The starting design is a 76-residue minibinder whose two helices, joined by a loop, lie against a helical face of a DUF3848 domain-containing protein from a Lachnospiraceae bacterium. All structures and binding effects here are inferred by computation, not observed.

Target: MEEKELKELLLEKLHIELHLFKDSMLQKTKKEIYEAPYKIEVYVNMYEILMEEVENLDIETVRGILHWKYGILESLYEEWPGHDDNSFDELKSYVGSELGVMAQGDISCRRENEDGEKLYQAA

Starting binder: RRARRLEARLARLLREVRAVRDQIYALFDEFRETGEMTAEQRAEFKRLADIFFDLLDEIVVVLGALSRLRRRRRRR

The binder's Ile24, Phe45, Ala49, Phe52, Phe53 and Leu56 cover a stripe formed by the target's Leu9, Lys13, Ile16 and Leu20. Binder Arg18, Arg21 and Arg42 make salt bridges to target Glu5, Glu12 and Asp23, respectively. Each variant carries swaps in the binder and is compared with the baseline, the best design so far.

## Variant 1: positions 25 and 42

Tyr25 to Trp with Arg42 to Lys may make the binder less potent than the baseline. Tyr25 hydrogen-bonds to the target's His15, while Arg42 pairs with its Asp23 and rests on Gln27. Tryptophan lacks the hydroxyl and lysine has less reach, but the variant has no reliable pose to show which matters.

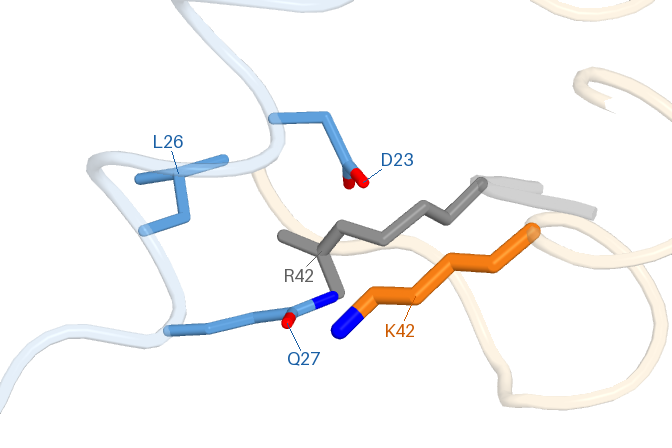
Arg42 to Lys near target Asp23, Leu26 and Gln27, with the old side chain gray, the new orange and target residues blue. Throughout, dashed lines are the polar contacts of just the one model drawn; only those that persist from model to model count as bonds in the text.

## Variant 2: positions 36 and 56

Glu36 to Gln and Leu56 to Trp are predicted to worsen binding. Glu36, in the loop, has no stable contact, whereas Leu56 sits against the target's Leu9 and Lys13. An indole may fit poorly there, though the variant's placement is uncertain.

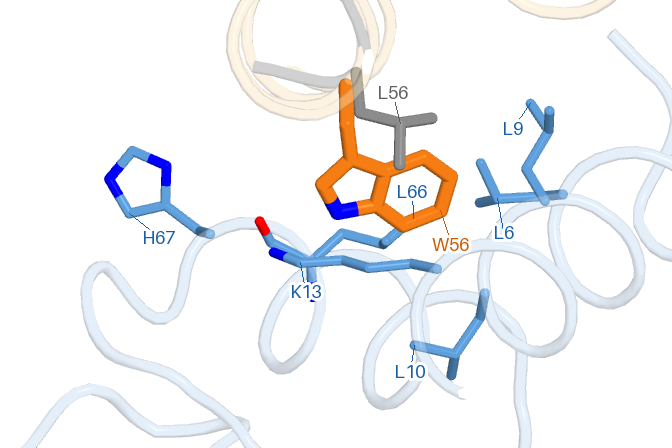
Leu56 to Trp, laid onto the earlier pose, near target Leu9, Lys13 and Leu66.

## Variant 3: positions 17, 36 and 56

Val17 to Leu, Glu36 to Asp and Leu56 to Ala weaken predicted affinity. Val17 only grazes the target's Leu9, and Glu36 has no partner. No convincing pose emerges, but alanine would remove much of Leu56's packing surface, so leucine may suit this site better than either size extreme.

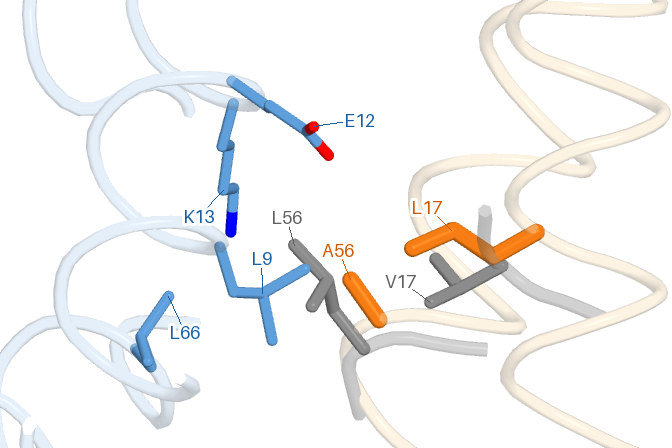
Leu56 to Ala and Val17 to Leu near target Leu9, Glu12 and Lys13.

## Variant 4: positions 4, 53 and 60

With Arg4 to Glu, Phe53 to Asn and Val60 to Ala, the binder is expected to bind less strongly. Arg4 is outside the interface, Val60 meets the target's Leu66 and His67, and Phe53 covers its Lys13, Ile16 and Leu20. A small polar amide is a plausible liability on that greasy patch, although the model cannot place this variant with confidence.

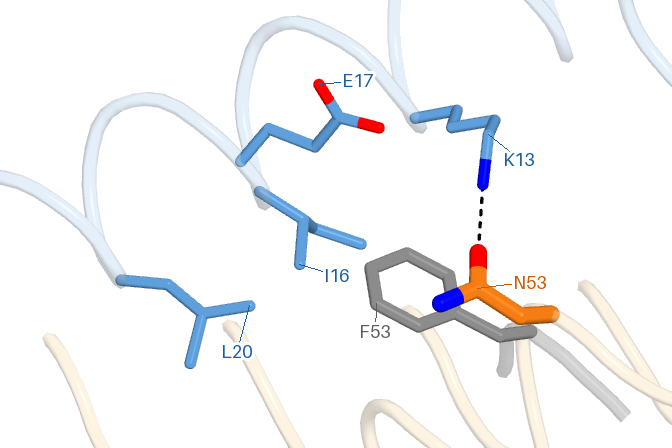
Phe53 to Asn near target Lys13, Ile16, Glu17 and Leu20.

## Variant 5: positions 57 and 61

Asp57 to Pro with Val61 to Ser may render the binder more potent. Asp57 brushes the target's Leu66; proline brushes both Leu66 and His67. Position 61 has no steady contact either way. Elsewhere, Phe53 gains the target's Glu17 and Val60 its Arg63, while binder Leu10 leaves target Met1. Proline usually disturbs a helix, and might reseat this one a little. Both swaps enter the baseline.

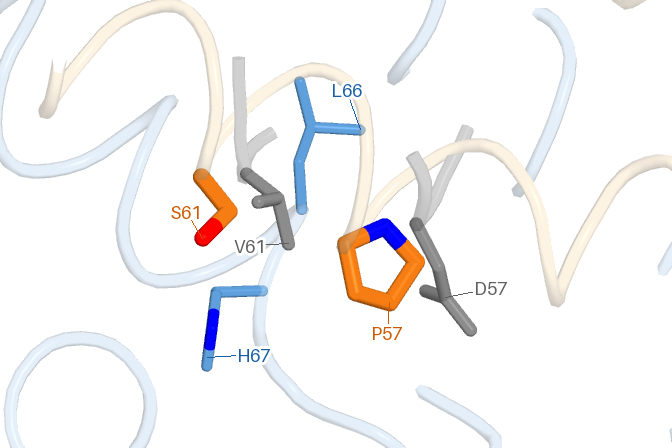
Asp57 to Pro and Val61 to Ser near target Leu66 and His67.

## Variant 6: positions 17 and 42

Val17 to Tyr and Arg42 to Thr make modelled binding far worse. Val17 now rests on the target's Leu9, where a large ring could crowd, and threonine cannot reproduce Arg42's salt bridge to target Asp23. Without a dependable pose, both explanations remain conjecture.

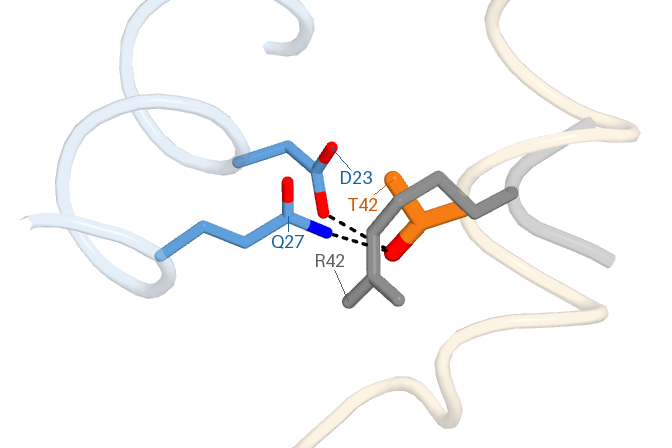
Arg42 to Thr near target Asp23 and Gln27.

## Variant 7: positions 36, 45 and 63

Glu36 to Gln, Phe45 to Leu and Leu63 to Ile lower predicted affinity. Position 36 stays out of contact. Phe45 spans the target's Ile16, His19 and Leu20, but leucine reaches only Leu20. Ile63 keeps target Leu6 and loses Met1. Binder Phe28 picks up target Ile16, apparently without making up for the thinner packing.

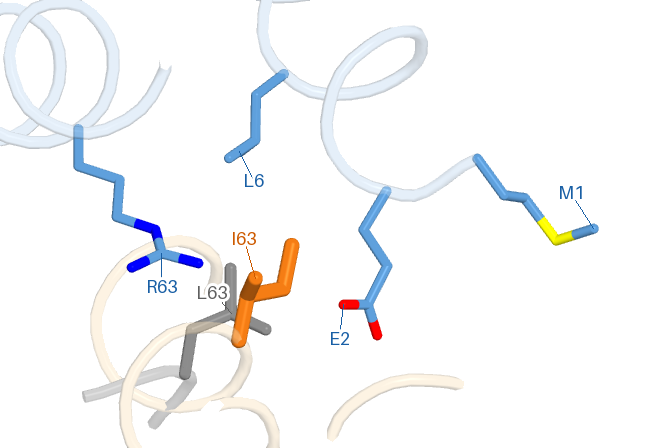
Leu63 to Ile near target Met1, Glu2, Leu6 and Arg63.

## Variant 8: positions 17 and 57

Given Val17 to Ala and Pro57 to Val, the binder should bind less strongly, according to the prediction. Alanine gives up the target's Leu9, while Val57 settles against its His67, which proline only skims. Either the lost contact or a backbone change on removing proline could be responsible.

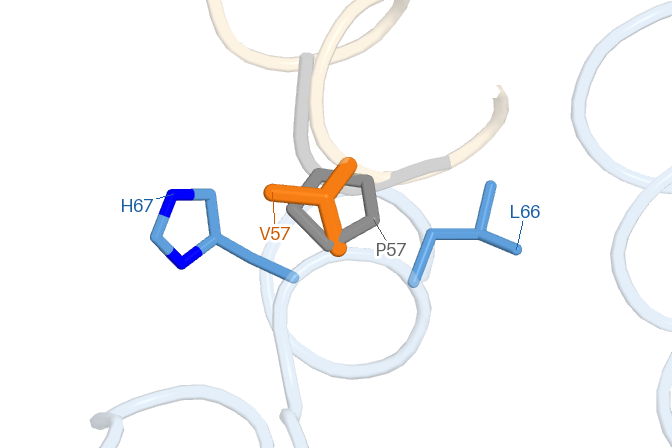
Pro57 to Val near target Leu66 and His67.

## Variant 9: positions 45, 53 and 63

Phe45 to Tyr, Phe53 to Trp and Leu63 to Phe may leave the binder less potent. Tyr45 loses the target's Ile16 and His19, and Trp53 loses its Leu20. Phe63 keeps target Leu6 and trades Met1 for Glu2 and Glu5. Binder Phe31 gains target Leu26, but Ala49 comes off Leu20 and Arg42 stops packing on Asp23. The larger rings seem to loosen the central fit.

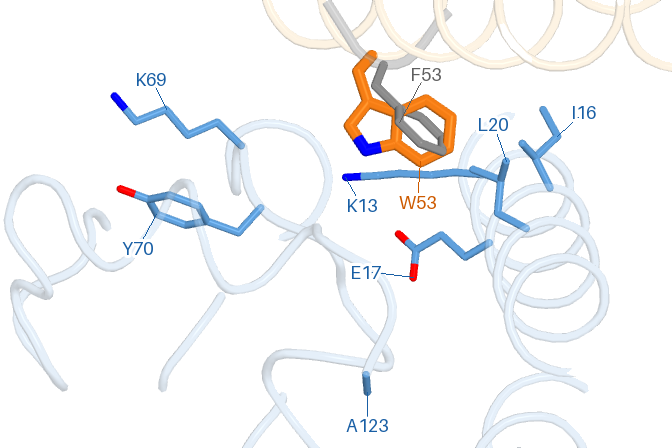
Phe53 to Trp near target Lys13, Ile16, Glu17 and Leu20.

## Variant 10: positions 17, 21 and 28

Val17 to Thr, Arg21 to Phe and Phe28 to His are computed to make binding much worse. These first-helix residues ordinarily meet the target's Leu9, Glu12 and His19, respectively. The new pose is unresolved, but phenylalanine cannot form Arg21's salt bridge, and the other swaps put polar groups into packing positions.

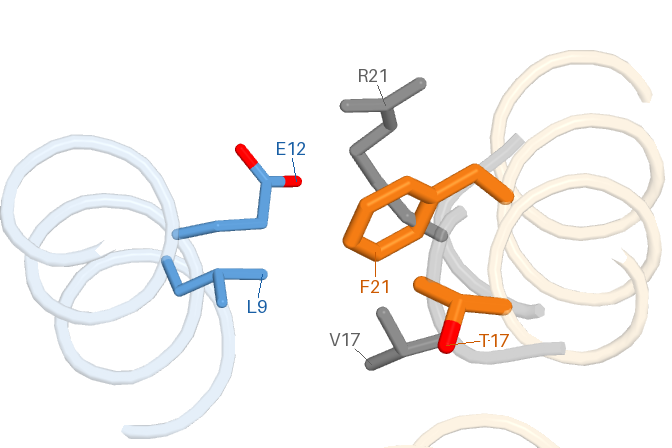
Arg21 to Phe and Val17 to Thr near target Leu9 and Glu12.

## Variant 11: positions 42, 46 and 63

Arg42 to Gln, Lys46 to Met and Leu63 to His leave predicted affinity about as it is. Gln42 replaces the salt bridge with hydrogen bonds to the target's Asp23 and Gln27, suggesting that a long neutral donor can serve. Met46, like lysine, hardly touches the target. His63 loses target Met1 but keeps Leu6, adds Glu2 and Ile59, and hydrogen-bonds to Arg63; binder Val60 loses target His67. Gains and losses may cancel, and the baseline stays.

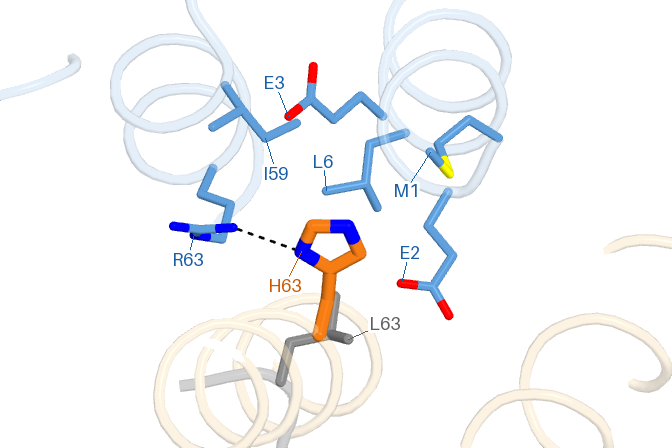
Leu63 to His near target Glu2, Leu6, Ile59 and Arg63.

## Variant 12: positions 21 and 52

With Arg21 to Asn and Phe52 to Asp, the binder is expected to bind far less strongly. Both original residues contact the target's Glu12, and Phe52 also covers its Lys13 and Ile16. The swaps remove a positive partner and put a negative charge near that glutamate. Repulsion and lost packing are likely, though no trustworthy pose confirms them.

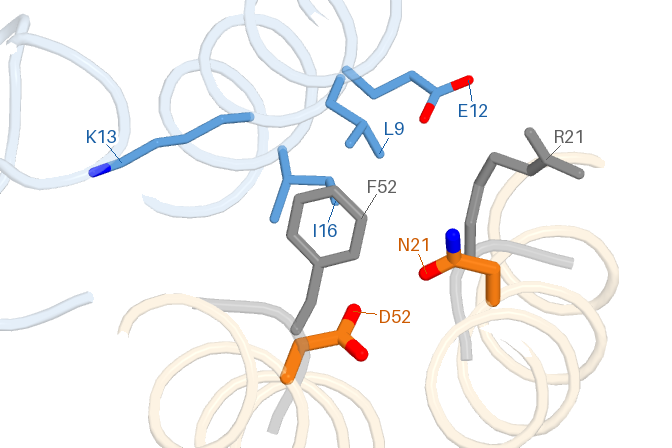
Phe52 to Asp and Arg21 to Asn, laid onto the earlier pose, near target Glu12, Lys13 and Ile16.

## Variant 13: positions 17, 37 and 52

Val17 to Leu, Met37 to Tyr and Phe52 to Glu may render the binder much less potent. In the baseline, Val17 touches the target's Leu9 and the loop's Met37 its Asp23. The variant finds no clear seat. Even with Arg21 retained, an acid at 52 again accompanies a large predicted loss, pointing to a need for nonpolar cover over target Ile16.

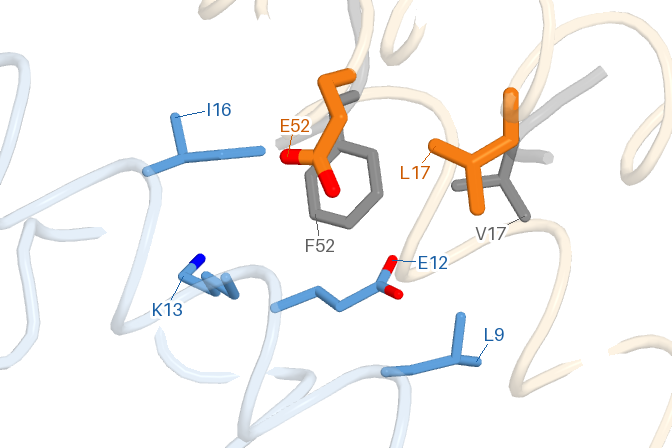
Phe52 to Glu and Val17 to Leu near target Leu9, Glu12, Lys13 and Ile16.

## Variant 14: positions 28 and 64

Phe28 to Ile and Gly64 to Glu make the binder bind better in the model. Isoleucine keeps the contact with the target's His19, so a ring appears unnecessary. Position 64 has no steady partner before or after, and Phe45 loses target Ile16. The contacts do not explain the gain, though replacing glycine may steady the second helix. Both swaps carry forward.

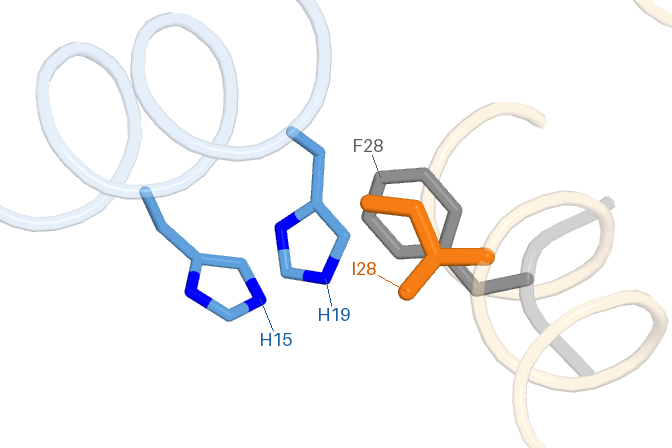
Phe28 to Ile near target His15 and His19.

## Variant 15: positions 17, 24 and 67

Val17 to Ala, Ile24 to Val and Ser67 to Glu improve predicted affinity. Glu67 forms a salt bridge with the target's Arg63, where serine had no partner. Val24 keeps target Ile16 and Ala17 releases Leu9, while binder Leu14, Tyr25 and Phe52 gain target Met1, Ile16 and Leu9, respectively. Smaller side chains may let neighbors settle closer, and Ala17, also present in variant 8, is evidently tolerable here. This becomes the baseline.

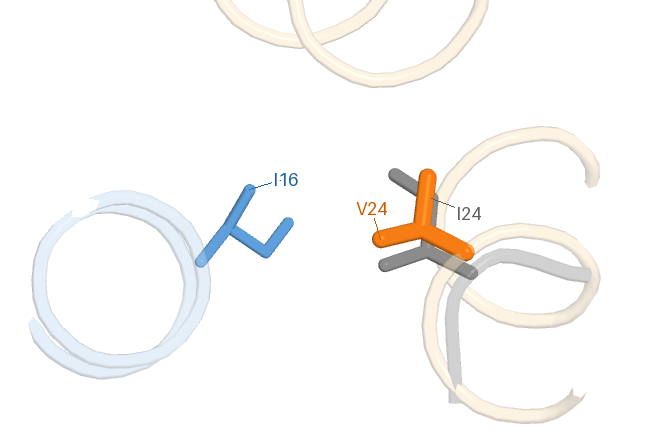
Ile24 to Val near target Ile16.

## Variant 16: positions 45, 61 and 64

With Phe45 to Thr, Ser61 to Trp and Glu64 to Tyr, the binder is predicted to bind less strongly. Threonine scarcely reaches the target's His19 and Leu20, and Ala49 also loses Leu20. Trp61 lacks serine's faint contact with target His67. Tyr64 leans on target Arg63 but gives up the hydrogen bond to His67 that Glu64 makes in this baseline. As in variants 7 and 9, replacing Phe45 goes with reduced central packing.

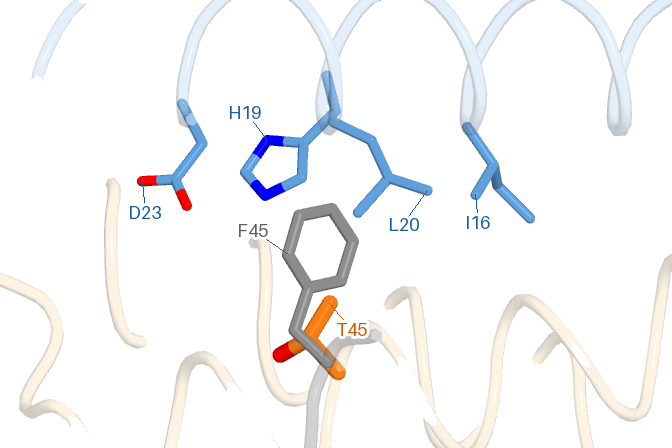
Phe45 to Thr near target Ile16, His19, Leu20 and Asp23.

## Variant 17: positions 1, 60 and 63

Arg1 to Ser, Val60 to Ala and Leu63 to Val may render the binder more potent. Position 1 remains unengaged. Ala60 keeps the target's Arg63 and His67 but drops Leu66; Val63 keeps its Leu6 and exchanges Met1 for Glu2 and Arg63. Binder Ile59 gains target Leu9 and Arg70 forms a salt bridge with Glu2, while the contacts from Leu14 to target Met1 and the Glu64 hydrogen bond disappear. Trimming the helix face may let it seat more closely. All three swaps are kept.

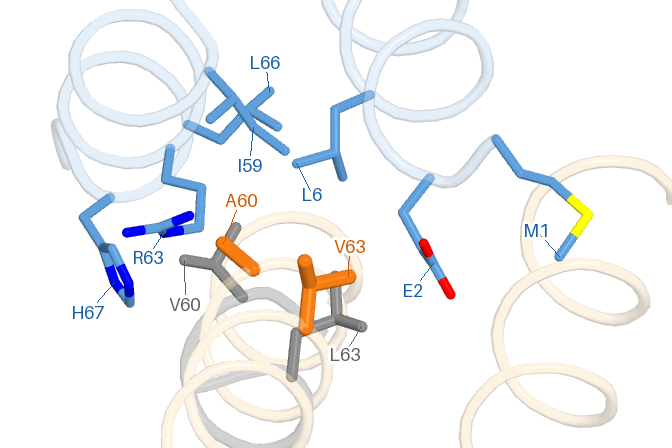
Leu63 to Val and Val60 to Ala near target Glu2, Leu6, Arg63 and His67.

## What this target wants

The best design combines variants 5, 14, 15 and 17. It is predicted to bind far better than the start, with a confidently modelled interface.

Final binder: SRARRLEARLARLLREARAVRDQVYALIDEFRETGEMTAEQRAEFKRLADIFFDLLPEIASVVEALERLRRRRRRR

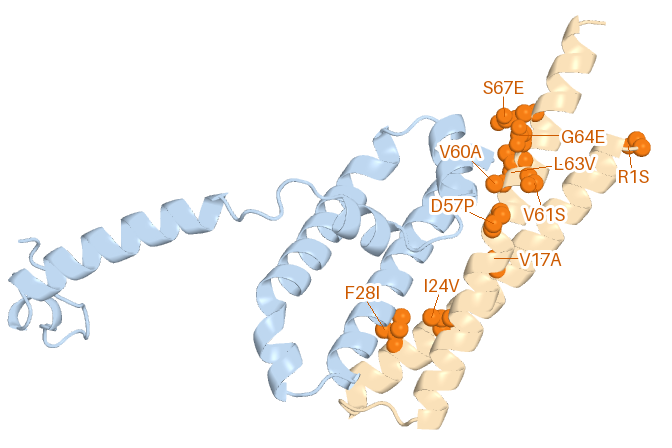
The final complex, with the target pale blue, the binder pale orange and side chains that differ from the start as orange spheres.

Because every variant changes several residues, individual preferences remain inferences. The predictions favor a hydrophobic center, with binder Phe45, Phe52, Phe53 and Leu56 covering the target's Leu9, Lys13, Ile16, His19 and Leu20. On the first helix, Tyr25 stays against target His15, and modest nonpolar side chains suffice at 17, 24 and 28.

Around that center, they favor complementary charges: binder Arg18, Arg21, Arg42 and Arg70 facing target Glu5, Glu12, Asp23 and Glu2, and binder Glu67 facing target Arg63. Glutamine may also serve at 42. Along the second helix, the preferred combination includes Pro57, small nonpolar residues at 60 and 63, and glutamate at 64.

The predictions argue against acids at binder position 52, losing Arg21, bulky residues at 17, and shrinking, enlarging or adding polarity to the central side chains at 45, 53 and 56.